# A nanobody against a bacterial ABM domain protein

An arginine projects from a helix of the target, a bacterial ABM domain-containing protein, with acidic residues on either side and a hydrophobic patch nearby.

Target sequence: MIGVFVTFRYRDNFDERAVRKIADTARSKFEGMPGLRSKAFTLNPVKREATNFYVWESEDAAKAFFTDEVLARVTDLYGVRPSVEFVQIASLVENARR

Starting nanobody: EVQLVESGGGLVQPGGSLTLSCAASGFTVSTYYMAWYRQAPGKKRELVAAIATNGYTMYMDSVKGRFTISRDNAKNSVYLQMNSLRAEDTAVYYCARWDPEDSDDGSWGQGTLVTVSS

Folding the sequences together gives this model.
Amino acid sequence: MIGVFVTFRYRDNFDERAVRKIADTARSKFEGMPGLRSKAFTLNPVKREATNFYVWESEDAAKAFFTDEVLARVTDLYGVRPSVEFVQIASLVENARR
Amino acid sequence: EVQLVESGGGLVQPGGSLTLSCAASGFTVSTYYMAWYRQAPGKKRELVAAIATNGYTMYMDSVKGRFTISRDNAKNSVYLQMNSLRAEDTAVYYCARWDPEDSDDGSWGQGTLVTVSS
Repeated sequence: MIGVFVTFRYRDNFDERAVRKIADTARSKFEGMPGLRSKAFTLNPVKREATNFYVWESEDAAKAFFTDEVLARVTDLYGVRPSVEFVQIASLVENARR
Repeated sequence: EVQLVESGGGLVQPGGSLTLSCAASGFTVSTYYMAWYRQAPGKKRELVAAIATNGYTMYMDSVKGRFTISRDNAKNSVYLQMNSLRAEDTAVYYCARWDPEDSDDGSWGQGTLVTVSS
């Protein structure tokens, strides 16, 4: 499994309501996405950042999603270009009662 | 203007095959993450198969090994080959580009009905 951190770092142009709206409207686009185990849309108003965390079942699936074309469109949506960090997931605990 | 036209649906017996086609205009399919979705009556629309801009393909578990998504860049078209069809595959199938931006851009096609019935 591969984790991906996608971080949008704002300066004085952070708009918390706009970022929350992006998360709300984009939620359905990721539901049931093949190869994607989970995604968390996160925001930190103090740091003026949004960090979205993905868990992908394979490195191939993750890298196939994060192409220049997708990142350009995500940049247009959020208003800033994100940084993308791939990490190996050493262990993942999920409490399945949810 | 963005248009997607699905075709190839129909009535088929269990175990049968169909090929769905999606002809796109107003954009280049190879620059988008393209997907097939389906919606059965009373169910939410679900993503069935996807093809990334680099050609990598992905499938929901229940169709893996039975369905194949493909792309013909010269015809600006996406296809879904469906084999070993089951009653649970009965749905309206939609072709769409995956776009993280506003979804009111008209990316959805009209859909094509697939009915799997004995």

That arginine, Arg73, meets the binder's CDR1 and CDR3 loops. All structures and binding effects here are computed, and none is measured. Numbering is sequential along each chain, not by an antibody scheme. Each variant mutates the template, the best binder so far, and its mutations are dropped unless stated otherwise.

## The loops around target Arg73 and Phe65

The first variant has tryptophan in place of Tyr32, glutamate in place of Asp99 and lysine in place of Glu101. The old residues meet target Arg73, Lys29 and Leu77 respectively, with Glu101 also near target Asp76. This variant is predicted to associate less readily than the template. Trp32 adds target Glu69, Glu99 forms a salt bridge with Arg73, and Lys101 keeps Leu77. The loss of backbone hydrogen bonds from binder positions 31 and 99 may outweigh the gains.

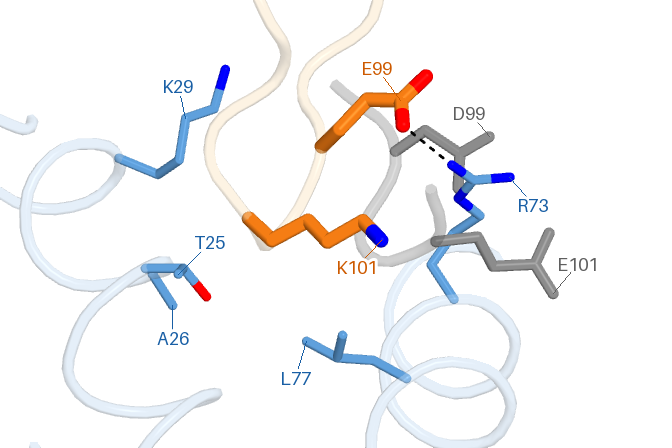
Lysine in place of Glu101 and glutamate in place of Asp99 near target Lys29, Arg73 and Leu77, with the old binder overlaid on the new pose (old side chains gray, new orange, target blue). Here and below, any dashes link polar atoms that lie close in one sampled model; the description keeps to bonds found in a majority of the models.

Next come tryptophan in place of Tyr33, aspartate in place of Tyr59 and glutamine in place of Pro100. Tyr33 rests on target Phe65, Tyr59 grazes target Pro34, and Pro100 lies against target Arg73 and Val74. Predicted binding worsens sharply. No reliable complex emerges, so crowding at 33 or misplaced polarity at 100 is only a guess.

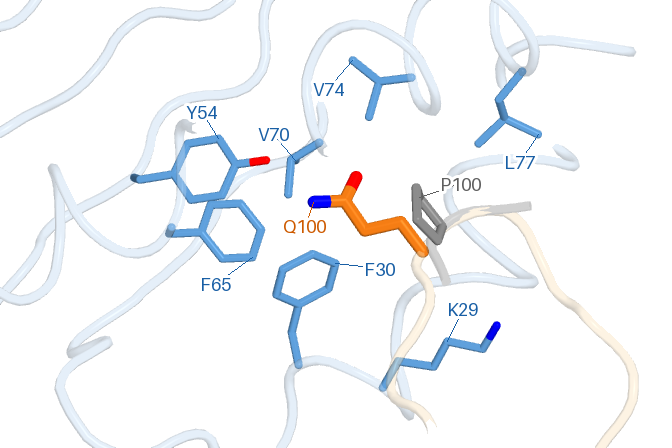
Glutamine in place of Pro100 near target Phe30, Val74 and Leu77.

Asparagine in place of Thr53 changes a CDR2 residue that skims target Thr67 and Glu69. This binder is expected to stick about as well as the template. Asn53 settles against Thr67, apparently adding little.

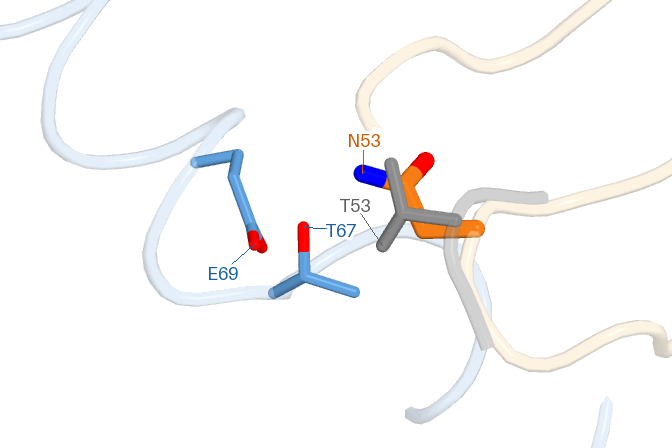
Asparagine in place of Thr53 beside target Thr67 and Glu69.

Alanine in place of Glu101 removes the acid beside target Asp76 and Leu77. The variant is modelled as associating about as readily as the template. Ala101 still touches Leu77, while binder Pro100 leaves Arg73, perhaps offsetting any relief from charge repulsion.

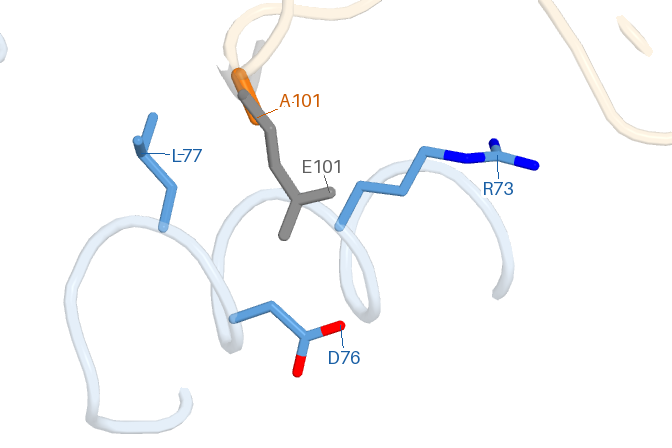
Alanine in place of Glu101 near target Arg73, Asp76 and Leu77.

Another variant has tyrosine in place of Ala52, isoleucine in place of Tyr59 and isoleucine in place of Trp98. Ala52 touches target Ala64, and Tyr59 brushes Pro34. Trp98 nestles among target Lys29, Phe30, Met33 and Phe65 and hydrogen-bonds to the Lys29 backbone. Computed binding deteriorates greatly. There is no dependable pose, but isoleucine can supply neither the indole's breadth nor its hydrogen bond, and tyrosine may overfill position 52.

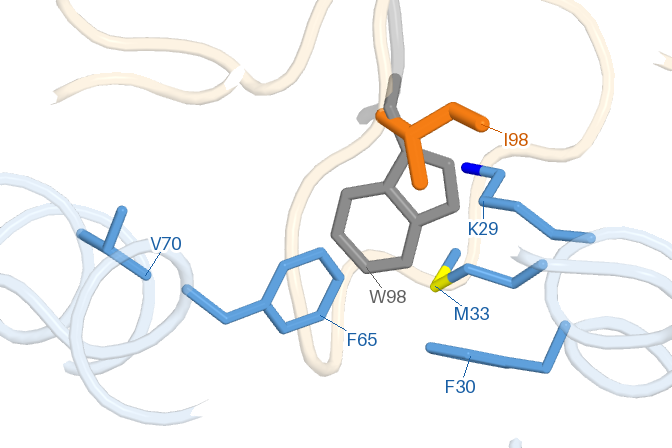
Isoleucine in place of Trp98 near target Lys29, Phe30, Met33 and Phe65.

Isoleucine in place of Ser103 enlarges a CDR3 residue that hardly reaches target Lys29. The binder is predicted to stick roughly as well as the template. Ile103 finds target Thr25, probably too peripheral to matter.

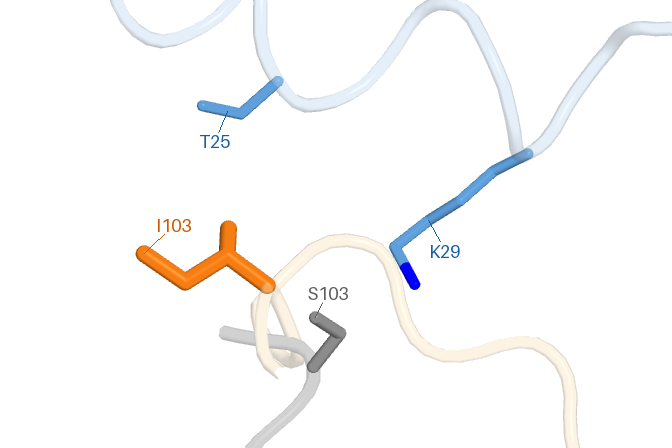
Isoleucine in place of Ser103 near target Thr25 and Lys29.

Leucine in place of Met58 comes with phenylalanine in place of Pro100 and valine in place of Ser103. Met58 spans target Pro34 and Ala61, Pro100 meets Arg73 and Val74, and Ser103 skims Lys29. Modelled association is about unchanged. Phe100 reaches widely across the hydrophobic patch, including target Phe30 and Phe65, and binder Asp99 and Asp102 gain salt bridges. These gains may be cancelled as Leu58 loses Ala61 and the backbone hydrogen bonds to Arg73 and Lys29 disappear.

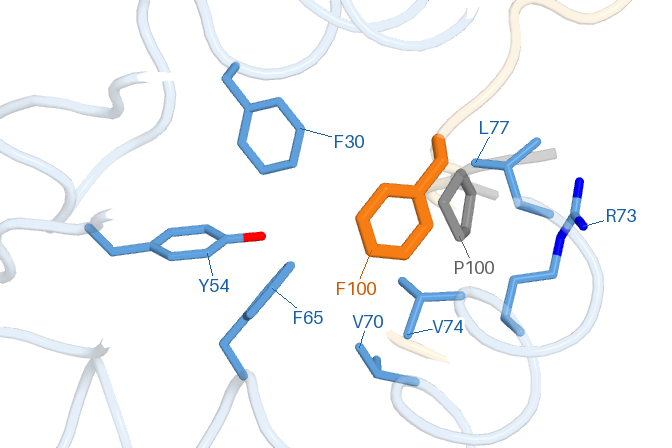
Phenylalanine in place of Pro100 among target Phe30, Phe65, Val74 and Leu77.

Phenylalanine in place of Tyr32, isoleucine in place of Tyr33 and tryptophan in place of Asp99 alter partners of target Arg73, Phe65 and Lys29 respectively. Predicted binding holds. Phe32 turns to Glu69, Ile33 keeps Phe65, and Trp99 lies against Arg73. A new salt bridge from binder Glu101 to Arg73 may help compensate for lost backbone hydrogen bonds.

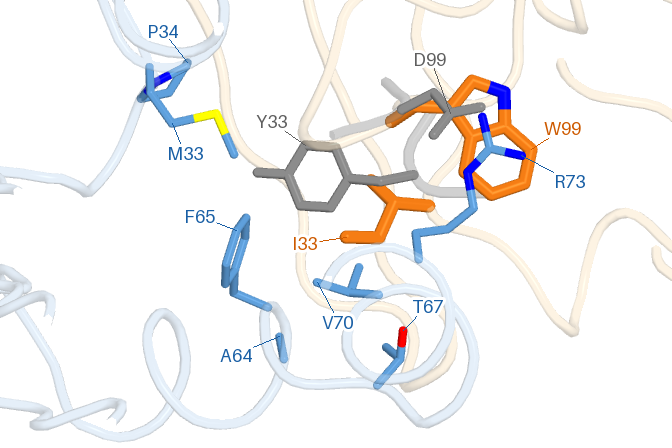
Isoleucine in place of Tyr33 and tryptophan in place of Asp99 near target Phe65 and Arg73.

## CDR2 and the hydrophobic patch

The next variant has isoleucine in place of Thr53, asparagine in place of Met58 and phenylalanine in place of Trp98. On the target, the originals respectively graze Thr67 and Glu69, cover Pro34 and Ala61, and sit against Phe30 and Phe65. The binder is expected to stick far worse than the template. It has no trustworthy pose, and losing the indole or the methionine could each contribute.

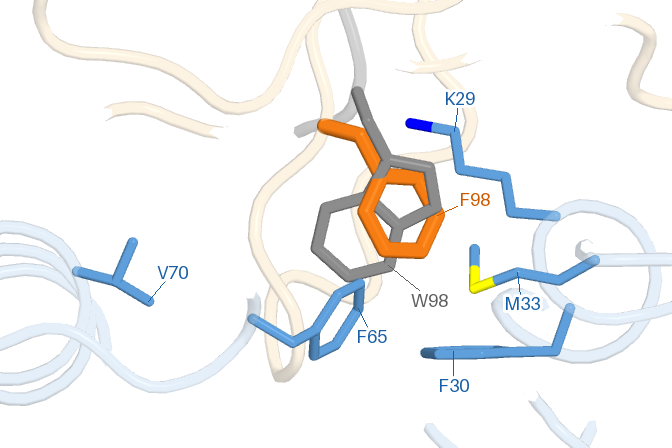
Phenylalanine in place of Trp98 near target Lys29, Phe30 and Phe65.

Asparagine in place of Met58, alone, changes the contact with target Pro34 and Ala61. This variant is predicted to associate less readily. Asn58 keeps Pro34 and hydrogen-bonds to the target Gly32 backbone, but loses Ala61, while binder Thr31 and Tyr32 release Arg73. A nonpolar side chain seems to suit this spot better.

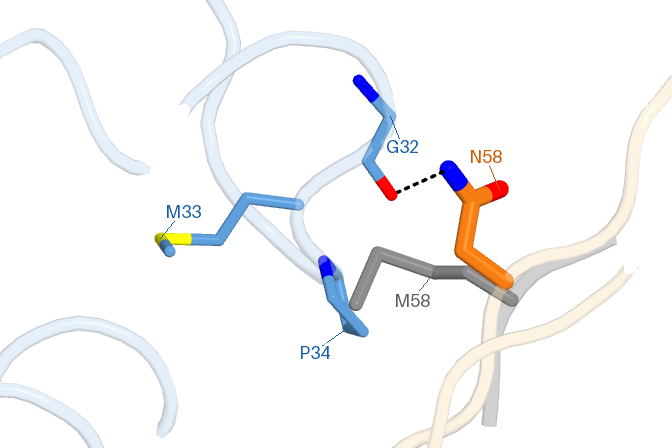
Asparagine in place of Met58 near target Gly32 and Pro34, with the old binder overlaid on the new pose.

Isoleucine in place of Ala52, tyrosine in place of Thr53 and valine in place of Tyr59 alter a contact with target Ala64 and faint ones with Thr67, Glu69 and Pro34. Computed binding falls steeply. No convincing complex forms, possibly because position 52 has little room for bulk.

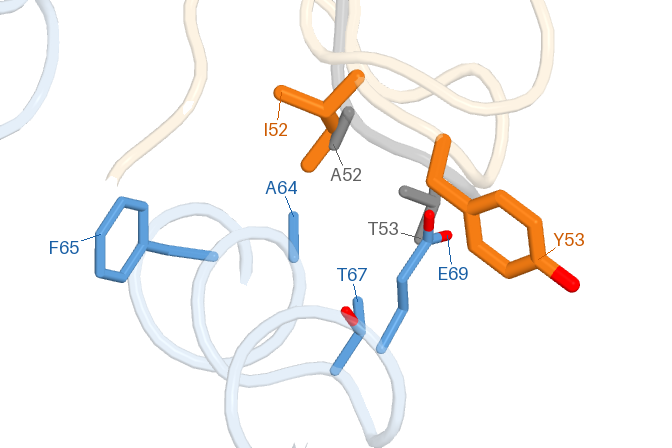
Tyrosine in place of Thr53 and isoleucine in place of Ala52 near target Ala64, Thr67 and Glu69.

Serine in place of Asn54, which touches target Ala64, joins phenylalanine in place of Trp98 and leucine in place of Pro100, both at the hydrophobic patch. The binder is modelled as sticking much worse. Its placement is uncertain, and suspicion again falls on losing Trp98, though that mutation is not isolated.

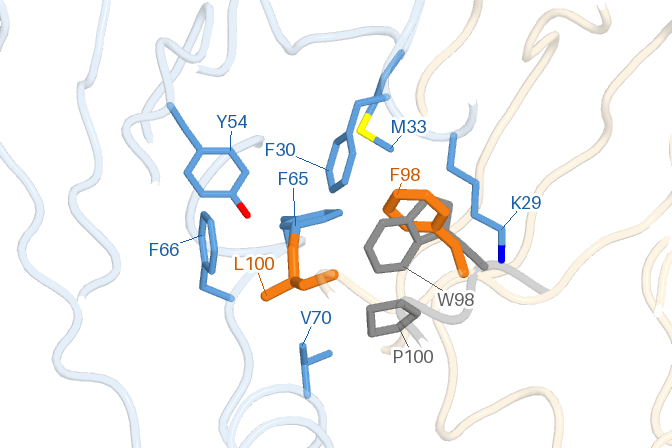
Phenylalanine in place of Trp98 and leucine in place of Pro100 near target Phe30, Met33 and Phe65.

Isoleucine in place of Thr53 now appears alone, at the light contact with target Thr67 and Glu69. Predicted association roughly matches the template's. Ile53 leans on Glu69 and seems tolerated, which points to its companions in the earlier combination.

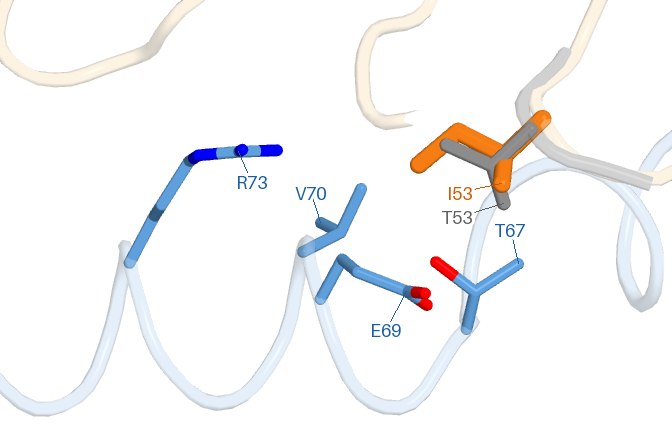
Isoleucine in place of Thr53 beside target Thr67 and Glu69.

Phenylalanine in place of Tyr56 takes the hydroxyl off a ring lying on target Asp60, Ala61 and Ala64. Computed binding holds steady. Those contacts persist, suggesting that the ring does the work.

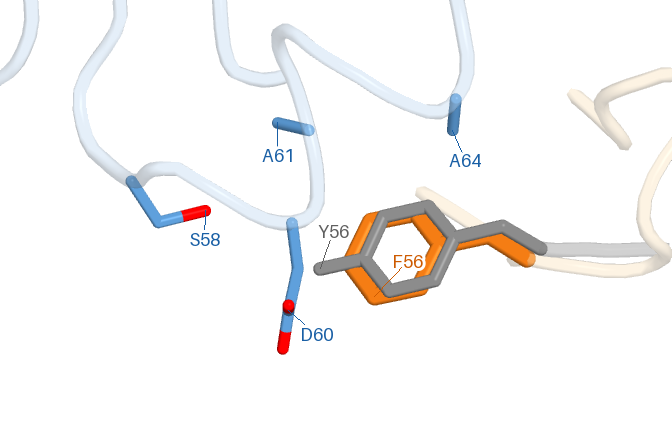
Phenylalanine in place of Tyr56 against target Asp60, Ala61 and Ala64.

## The Arg73 helix and its surroundings

Tyrosine in place of Pro100 changes the residue against target Arg73 and Val74. This binder is expected to stick less well than the template. Tyr100 leaves Arg73, reaches target Phe30 and hydrogen-bonds to target Lys39, Asn52 and Tyr78. Burying its hydroxyl may cost more than those bonds repay, since phenylalanine is tolerated here, albeit alongside other mutations.

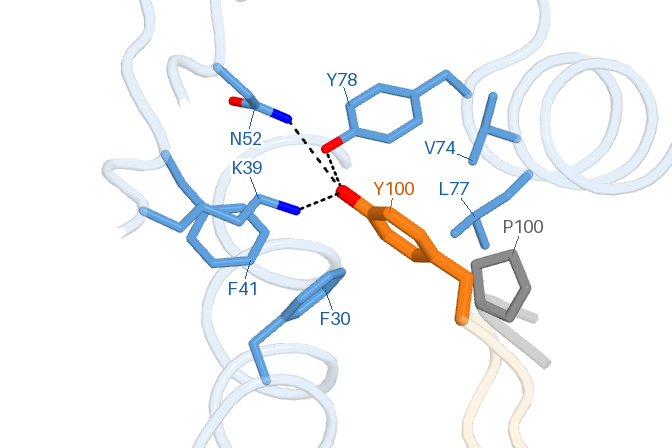
Tyrosine in place of Pro100 near target Phe30, Lys39, Asn52 and Tyr78.

Arginine in place of Glu101 reverses the charge beside target Asp76 and Leu77. The variant is predicted to associate more readily and becomes the template. Arg101 forms a salt bridge with Asp76 and lies against Arg73 despite their like charges, while binder Asp99 loses its bond to Lys29. The bridge probably explains the gain, as neither alanine nor lysine makes it in earlier variants.

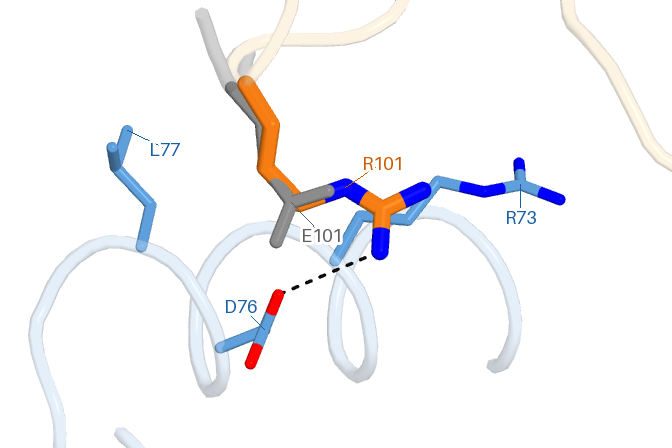
Arginine in place of Glu101 near target Arg73, Asp76 and Leu77.

Asparagine in place of Met58, alanine in place of Arg101 and aspartate in place of Gly106 follow. Met58 touches target Pro34, Arg101 pairs with Asp76, and Gly106 has no lasting contact. Modelled binding worsens severely. The bridge vanishes, Asn58 bonds to the Gly32 backbone, and Asp106 finds no partner. The binder shifts, pulling CDR1 off Arg73 and Ala52 off target Ala64, plausibly because separate anchors weaken together.

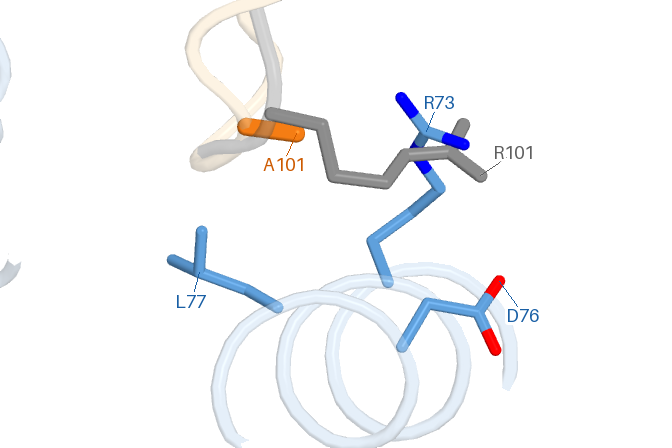
Alanine in place of Arg101 near target Arg73, Asp76 and Leu77.

Methionine in place of Tyr33 comes with isoleucine in place of Thr53 and alanine in place of Thr57. Tyr33 rests on target Phe65, Thr53 skims Thr67 and Glu69, and Thr57 has no regular partner. This binder is predicted to stick better and becomes the template. Binder Met33 touches both target Met33 and Phe65, Ile53 covers Thr67 and Glu69, and binder Met58 regains Ala61, while Ala57 stays unengaged. Closer nonpolar packing is a likely cause, but no single mutation can take the credit.

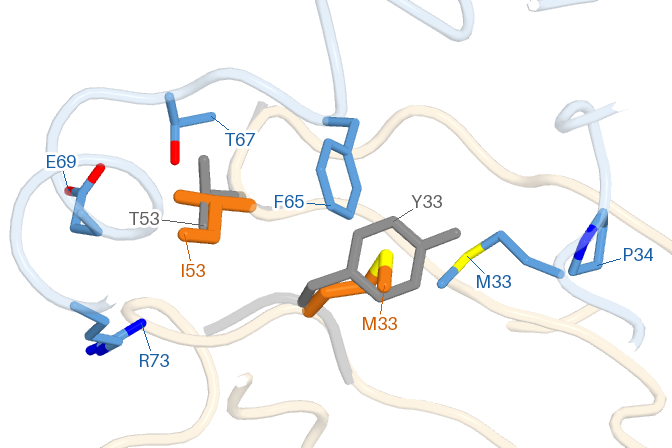
Methionine in place of Tyr33 and isoleucine in place of Thr53 near target Met33, Phe65, Thr67 and Glu69.

## The whole interface

The best design carries Met33, Ile53, Ala57 and Arg101. Its interface is confidently modelled, and its predicted binding is far better than the starting nanobody's.

Final sequence: EVQLVESGGGLVQPGGSLTLSCAASGFTVSTYMMAWYRQAPGKKRELVAAIAINGYAMYMDSVKGRFTISRDNAKNSVYLQMNSLRAEDTAVYYCARWDPRDSDDGSWGQGTLVTVSS

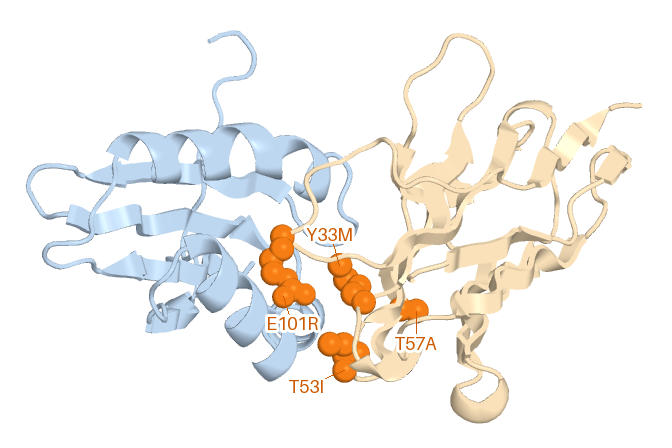
The final complex, with the target pale blue, the binder pale orange and mutated side chains as orange spheres.

The predictions favor a binder with tryptophan at 98 against target Phe30, Met33 and Phe65, and arginine at 101 reaching target Asp76. Around these they favor methionine at 33 together with isoleucine at 53, a small residue at 52, an aromatic ring at 56, a nonpolar chain at 58 over target Pro34, and CDR1 kept against target Arg73. Proline suffices at 100.

They disfavor asparagine at 58 and tyrosine at 100, despite the new hydrogen bonds each makes. Replacing Trp98, enlarging Ala52 or changing Tyr59 also looks risky, although that evidence comes only from combined mutations.